# Shaping a minibinder against a RelE/ParE family toxin

The target is a RelE/ParE family toxin from a type II toxin-antitoxin system of a Dehalococcoidia bacterium, and the sequence used may be one domain of it.

Target sequence: MSQTDADRVLSALERYAETGQGDVKPLRGMNNVRRLRHGDYRVFFVVNRVEHRIEVASVRHRREANR

The site is a set of strands and their neighboring loops, where hydrophobic side chains lie among charged and polar ones. The binder is a helical minibinder of 94 residues.

Starting binder sequence: MSKFIPLLFGLIEQFLDIQQRVEEIKANPKNAREEAEEVLKAAKAALREAENLLREVEESSGEDPAEAKMIAEILRGIIRELEQFIEELEEFLS

Structure prediction before any mutation:
């Protein structure tokens, strides 16, 4: 993943954390693990409600997720 | 503990791979027997890893109960979904 793509994904996550905006859905069967879609990337993250932070678990490109 | 987070995230990665492969098998079942056997092995291995990690997290919960609770809840979800995938794959192969 390029540095530019990494910056865009991080900005999208920050936007979601601050405003709730973003294409976010919970992973099936796991409410604490969520997926943010941004462009060709799917970002899987954990919502740590105790410490009020998002922890990125995996970043996948559309080729890996759809192909 | 913080040492559990990397192990949890590795398991989430394994789980996502397994989920995608199960979906692909269901979409094209005709020539999927070899892939289903491979995914079944991976799912059973991931299940054992998840059960082992859950046990370790519960044994260490006194140091950070809130973190342990969060990790355990995710692991239980992973375990339930893997058990379902295993049942589906075993039926497919039966």

Initially, the binder's helix 1 lays Phe9, Ile12 and Leu16 across a target surface that includes Leu27, Phe44, Val46 and Ala57, while its Glu13 and Asp17 form salt bridges with the target's Arg60. Helix 3 runs past the target's Met30, Asn32, Val33 and Val50.

Every structure and binding outcome here is computed, and none has been measured. Each variant is compared with the parent sequence, meaning the best design up to that point.

## Helix 3 and the target's loops

The first variant changes isoleucine 78 to methionine, and predicted affinity rises. Both side chains rest against the target's Met30, but methionine is longer and more flexible, so it may fit that loop residue more closely. The binder's Glu13 also gains contact with the target's Ser58. Met78 enters the parent sequence.

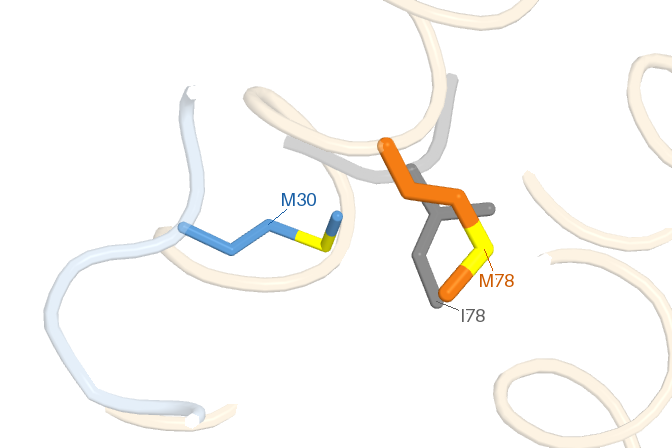
Isoleucine 78 to methionine beside the target's Met30, with the old side chain in gray, the new one in orange and target residues in blue. In every panel, a dashed line is a polar contact in that particular model; only those that persist from model to model count as bonds in the text.

Mutating alanine 66 to isoleucine gives a poorer predicted binder. Either residue touches the target's Val50, and a hydrogen bond between the binder's Glu73 and the target's Asn32 appears without offsetting the loss. The bulkier side chain finds no additional partner, which suggests that space is limited here. Ala66 stays.

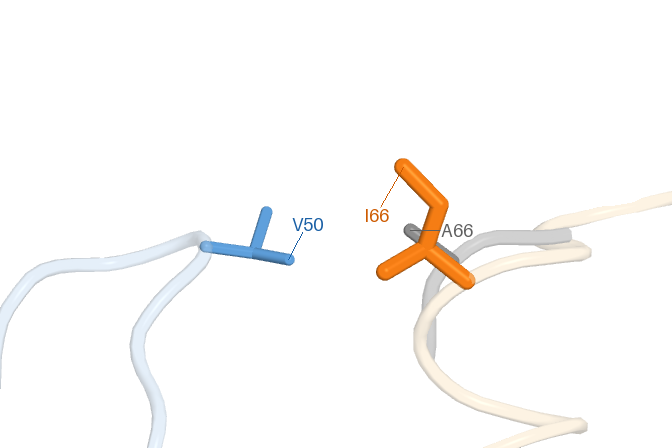
Alanine 66 to isoleucine next to the target's Val50.

With glutamate 81 to lysine, predicted affinity falls sharply. Glu81 lies against the target's Arg28, whereas the lysine variant cannot be placed reliably on the target. Repulsion between two positive side chains is a likely cause, and the parent keeps its glutamate.

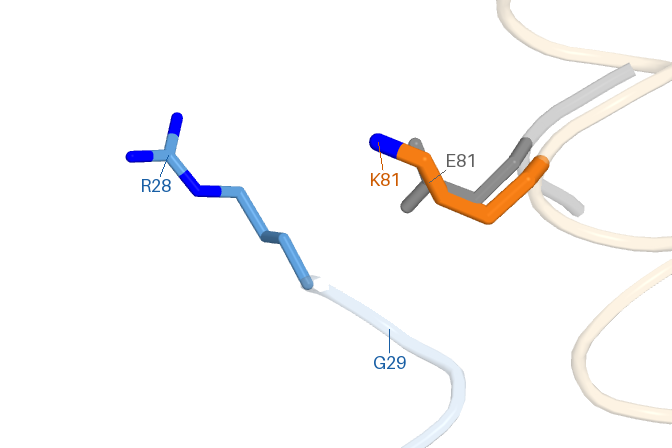
Glutamate 81 to lysine, shown with the target's Arg28 and Gly29.

Lysine 3 to arginine together with isoleucine 74 to threonine leaves predicted affinity about the same. Position 3 has no consistent target contact in either form. Ile74 touches the target's Met30, Asn32, Val33 and Val46, and threonine replaces these contacts with a hydrogen bond to Asn32. The polar bond may compensate for the lost hydrophobic surface. The pair is not adopted.

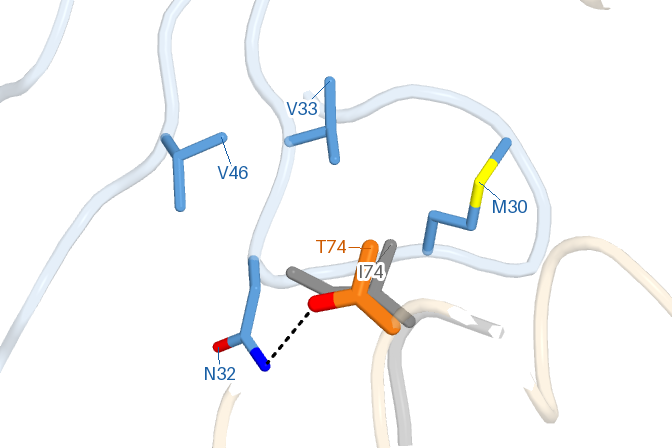
Isoleucine 74 to threonine among the target's Met30, Asn32, Val33 and Val46.

## Helix 1 and the target's strands

The next variant combines isoleucine 5 to leucine, glutamate 13 to arginine, glutamine 20 to tyrosine and glutamate 73 to aspartate. Together they are predicted to be harmless, though no gain. Arg13 gives up glutamate's bonds to the target's Ser58 and Arg60, but still touches Ser58 and hydrogen-bonds to the backbone of Ala57. Tyr20 reaches the target's Ala65 and Asn66. Position 5 still only grazes the target's Glu55, and the shorter Asp73 loses a faint contact with its Asn32. Gains and losses may cancel, and the parent is unchanged.

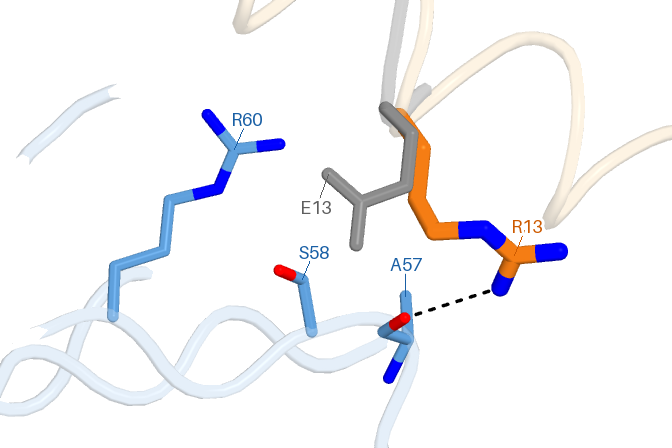
Glutamate 13 to arginine near the target's Ala57, Ser58 and Arg60.

Changing methionine 1 to glutamate, isoleucine 5 to serine, isoleucine 12 to methionine and leucine 16 to isoleucine is predicted to impair binding. The binder adopts a different pose. Ser5 hydrogen-bonds to the target's Ser58, and position 12 moves from Ala57 to Leu27 and Phe44. Position 16 keeps the target's Leu27 and Phe44 but trades Arg60 for Lys25 and Arg35, while position 1 remains out of contact. The shifted helix presumably fits less well, although no single mutation can be blamed. None is kept.

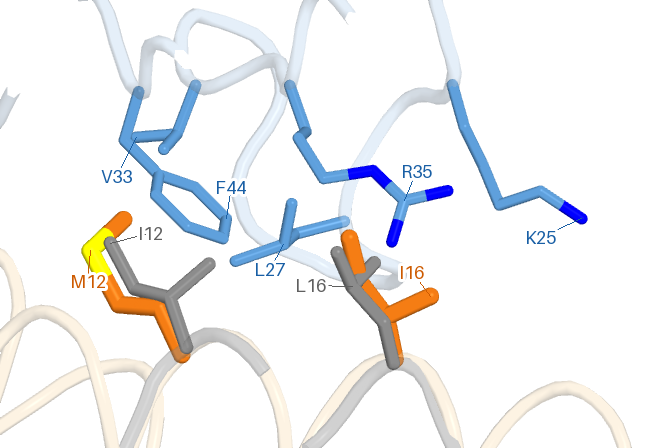
Leucine 16 to isoleucine and isoleucine 12 to methionine, with the old binder laid onto the new pose beside the target's Lys25, Leu27, Val33, Arg35 and Phe44.

## Helix 3 near the target's Asn32 and Val50

Predicted affinity is lower with isoleucine 74 to leucine. Leucine keeps the target's Met30, Val33 and Val46 but loses Asn32, and the binder's Glu81 loses contact with the target's Arg28. Leucine branches farther from the backbone than isoleucine or threonine, so its shape may nudge helix 3 out of place. Ile74 is retained.

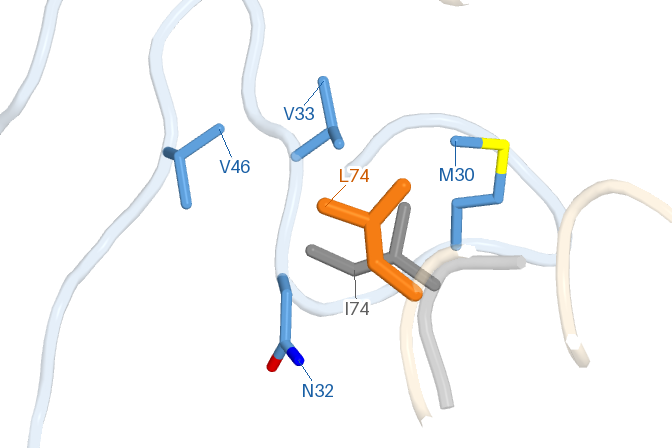
Isoleucine 74 to leucine with the target's Met30, Asn32, Val33 and Val46.

Alanine 66 to valine, paired with arginine 80 to tyrosine, is predicted to be harmful. In the parent, Ala66 meets the target's Val50 and Arg80 only brushes its Gly29. The variant has no dependable modelled placement. Crowding at position 66 would agree with the isoleucine result, but the tyrosine could also contribute. Both mutations are dropped.

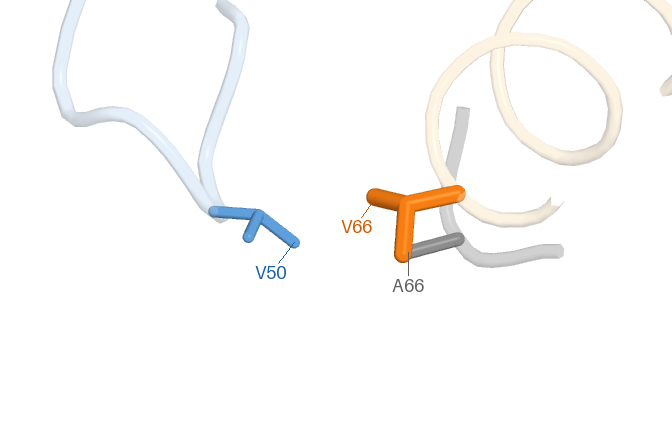
Alanine 66 to valine beside the target's Val50.

## Both helices across the site

Phenylalanine 9 to arginine, glutamine 20 to glutamate, glutamate 67 to glutamine and glutamine 84 to glutamate together yield a better predicted binder. Phe9 lies on the target's Val46, Glu55 and Ala57, while Arg9 keeps Ala57 and hydrogen-bonds to the backbone of Val56. Glu20 turns marginal contacts with the target's Arg42 and Arg60 into salt bridges. From positions that had no consistent partner, Gln67 hydrogen-bonds to the target's Asn48 and Glu84 forms a salt bridge with its Arg28. The binder's Glu13 loses some contact with the target's Ser58.

Better charge matching to this arginine-rich surface is a plausible explanation, but the credit belongs to the group. All four mutations are carried forward.

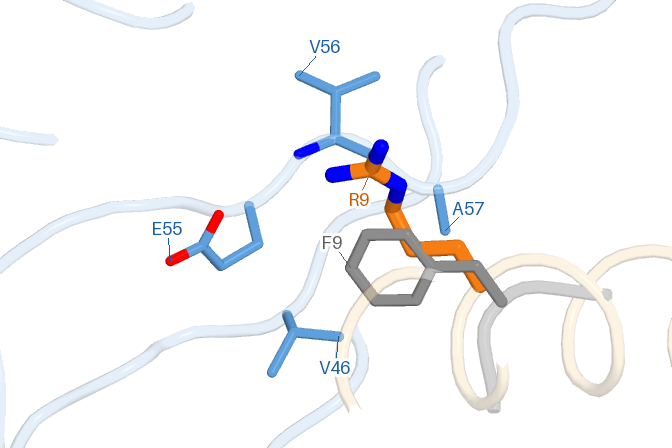
Phenylalanine 9 to arginine over the target's Val46, Glu55, Val56 and Ala57.

Leucine 16 to isoleucine, this time alone, makes little difference to predicted affinity. Isoleucine preserves contact with the target's Phe44 and Arg60 and adds Leu27. Meanwhile, the binder's Gln67 switches its hydrogen bond from the target's Asn48 to Glu51. The patch seems to accept either shape at this size, and Leu16 stays.

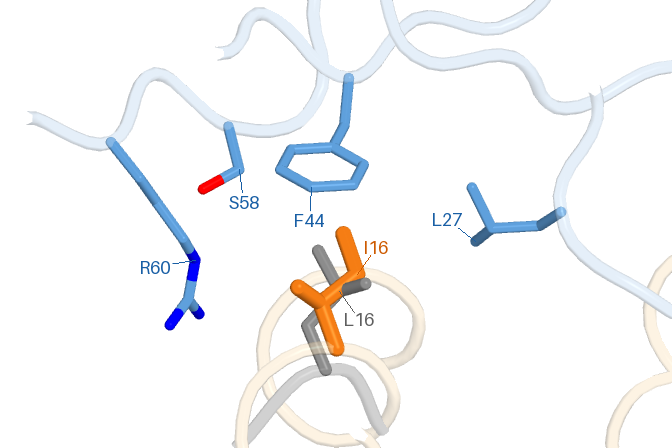
Leucine 16 to isoleucine with the target's Leu27, Phe44, Ser58 and Arg60.

Predicted affinity falls with alanine 66 to phenylalanine. Like alanine, the ring touches only the target's Val50. Every larger residue tried here belongs to a poorer predicted binder, suggesting that extra bulk hinders the helix's approach. The parent keeps alanine.

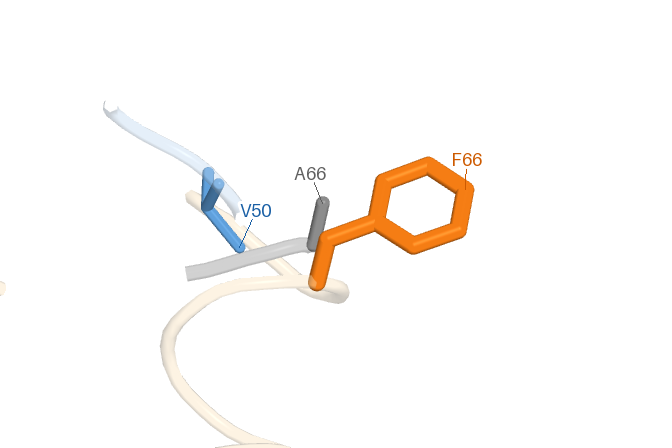
Alanine 66 to phenylalanine against the target's Val50.

Leucine 16 to phenylalanine produces a much poorer predicted binder. Leucine sits against the target's Phe44 and Arg60, but with the ring in its place no trustworthy complex emerges. A rigid aromatic group is probably too large for this space, and the mutation is discarded.

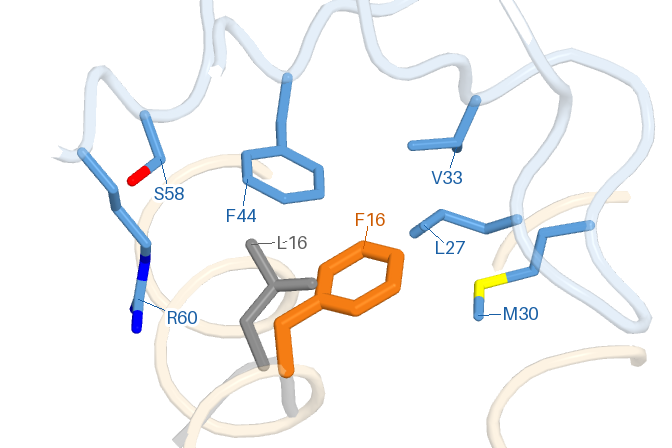
Leucine 16 to phenylalanine, with the variant laid onto the parent's pose near the target's Leu27, Met30, Val33, Phe44, Ser58 and Arg60.

Phenylalanine 15 to tyrosine is predicted to improve binding. Both rings lie against the target's Met30, and the binder's Gln67 gains contact with the target's Val50. The added hydroxyl shows no hydrogen bond to the target, so the contacts do not clearly explain the gain. Tyr15 joins the parent sequence.

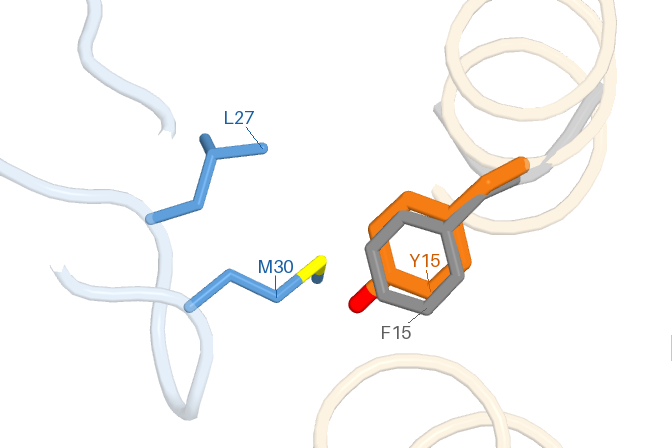
Phenylalanine 15 to tyrosine beside the target's Leu27 and Met30.

When leucine 16 to valine accompanies isoleucine 74 to threonine, predicted affinity is higher. Val16 still reaches the target's Phe44 and Arg60, while position 74 keeps Met30 and loses Asn32 and Val33. The binder's Glu13 now leans on the target's Ser58 but loses its hydrogen bond to that residue and its salt bridge to Arg60. Smaller side chains may let the helices settle more comfortably. Threonine brought no gain in its earlier pairing and valine is not tested alone, so neither can take sole credit. Both are kept.

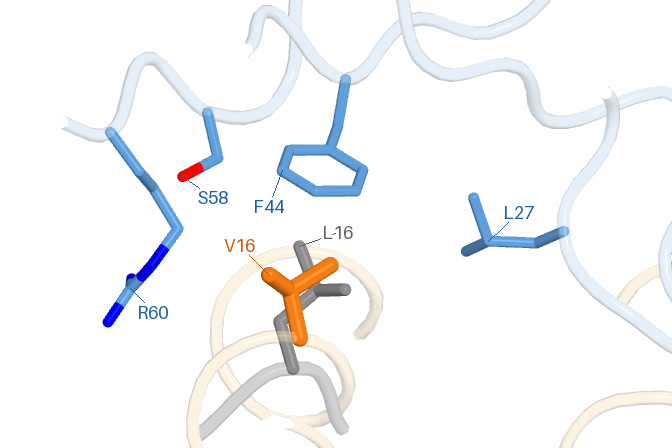
Leucine 16 to valine with the target's Leu27, Phe44, Ser58 and Arg60.

## Charged and peripheral positions

Predicted affinity is far lower for a variant carrying glutamate 24 to isoleucine, aspartate 64 to glutamine, glutamate 81 to methionine and glutamate 84 to phenylalanine. No reliable bound arrangement is found. In the parent, Glu24 has no consistent partner, Asp64 sits near the target's like-charged Glu51, and Glu81 and Glu84 both form salt bridges with the target's Arg28. Stripping away that arginine's acidic partners is a plausible cause, though the other mutations may matter too. The parent stands.

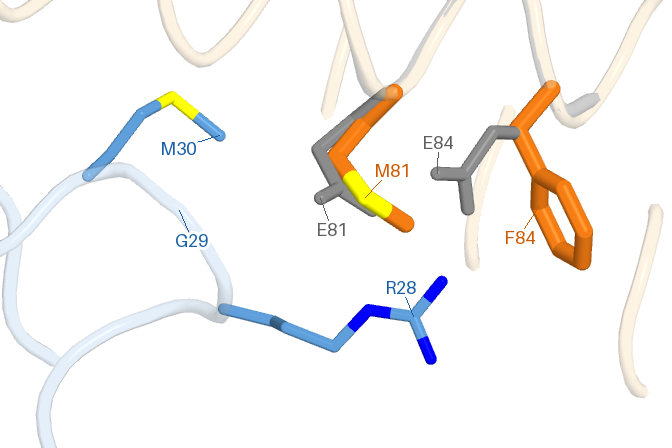
Glutamate 81 to methionine and glutamate 84 to phenylalanine, with the variant laid onto the parent's pose by the target's Arg28, Gly29 and Met30.

Glutamate 13 to alanine is predicted to be harmless. Glutamate rests on the target's Ser58, whereas alanine only skims Ala57 and Ser58. With its salt bridge already gone, the glutamate apparently contributes little. There is no gain either, so Glu13 remains.

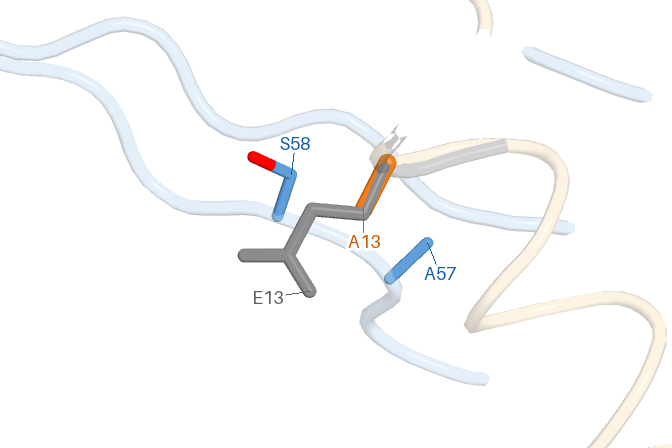
Glutamate 13 to alanine near the target's Ala57 and Ser58.

Predicted affinity holds steady with glutamine 19 to glutamate. Neither side chain makes lasting contact with the target, so the added negative charge seems to have no partner to act on. The mutation is not adopted.

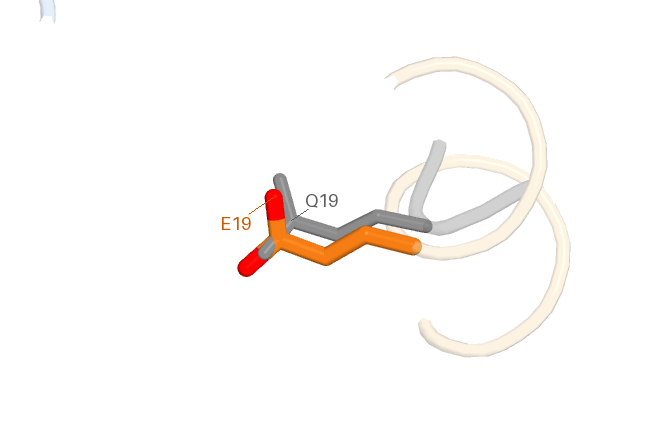
Glutamine 19 to glutamate, with no target residue close enough to be drawn.

Valine 39 to alanine plus glutamate 81 to methionine leaves predicted binding essentially unchanged. Position 39, in helix 2, is out of contact in both forms. Met81 still lies against the target's Arg28 but cannot form a salt bridge. This suggests that position 81 can do without its charge while Glu84 is present, and that the earlier lysine result reflects the introduction of a positive charge. The parent is retained.

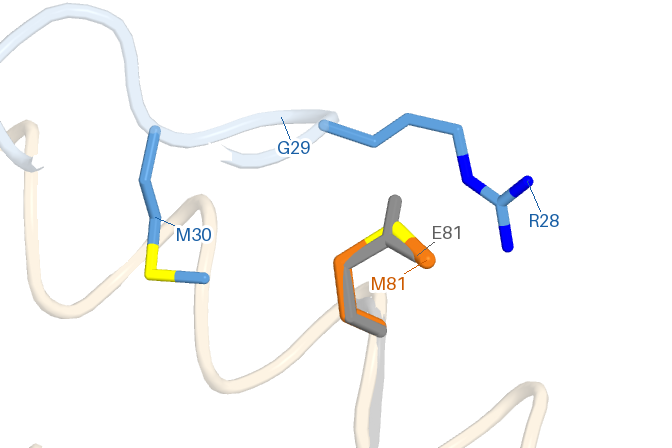
Glutamate 81 to methionine with the target's Arg28, Gly29 and Met30.

## The assembled interface

The best design overall carries Arg9, Tyr15, Val16, Glu20, Gln67, Thr74, Met78 and Glu84 in place of the starting residues. Its predicted affinity is far higher than that of the starting binder, and its interface is modelled with confidence.

Final binder sequence: MSKFIPLLRGLIEQYVDIQERVEEIKANPKNAREEAEEVLKAAKAALREAENLLREVEESSGEDPAQAKMIAETLRGMIRELEEFIEELEEFLS

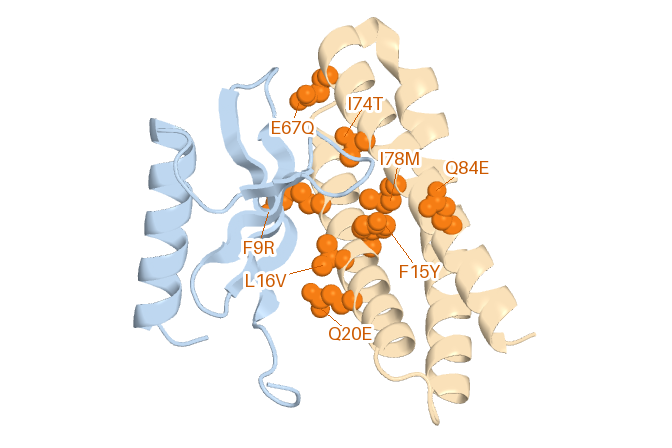
The whole final complex, with the target in pale blue, the binder in pale orange and side chains that differ from the start as orange spheres.

The predictions favor a hydrophobic center of modest bulk. The binder's Ile12 covers the target's Val33 and Ala57, and position 16 suits a small or medium aliphatic residue against the target's Phe44 and Arg60. The target's Met30 is met by the binder's Tyr15, Thr74 and flexible Met78. Opposite the target's Val50, position 66 does best as alanine.

Around this center, the predictions favor acidic partners for the target's arginines: Asp17 and Glu20 for Arg60, Glu20 also for Arg42, and Glu81 and Glu84 for Arg28. The binder's Arg9 adds a hydrogen bond to the backbone of the target's Val56, while positions 13 and 19 tolerate the changes tried. The predictions argue against an aromatic ring at 16, larger side chains at 66, leucine at 74, a positive charge at 81 and, less certainly, removing the acids at 81 and 84 together.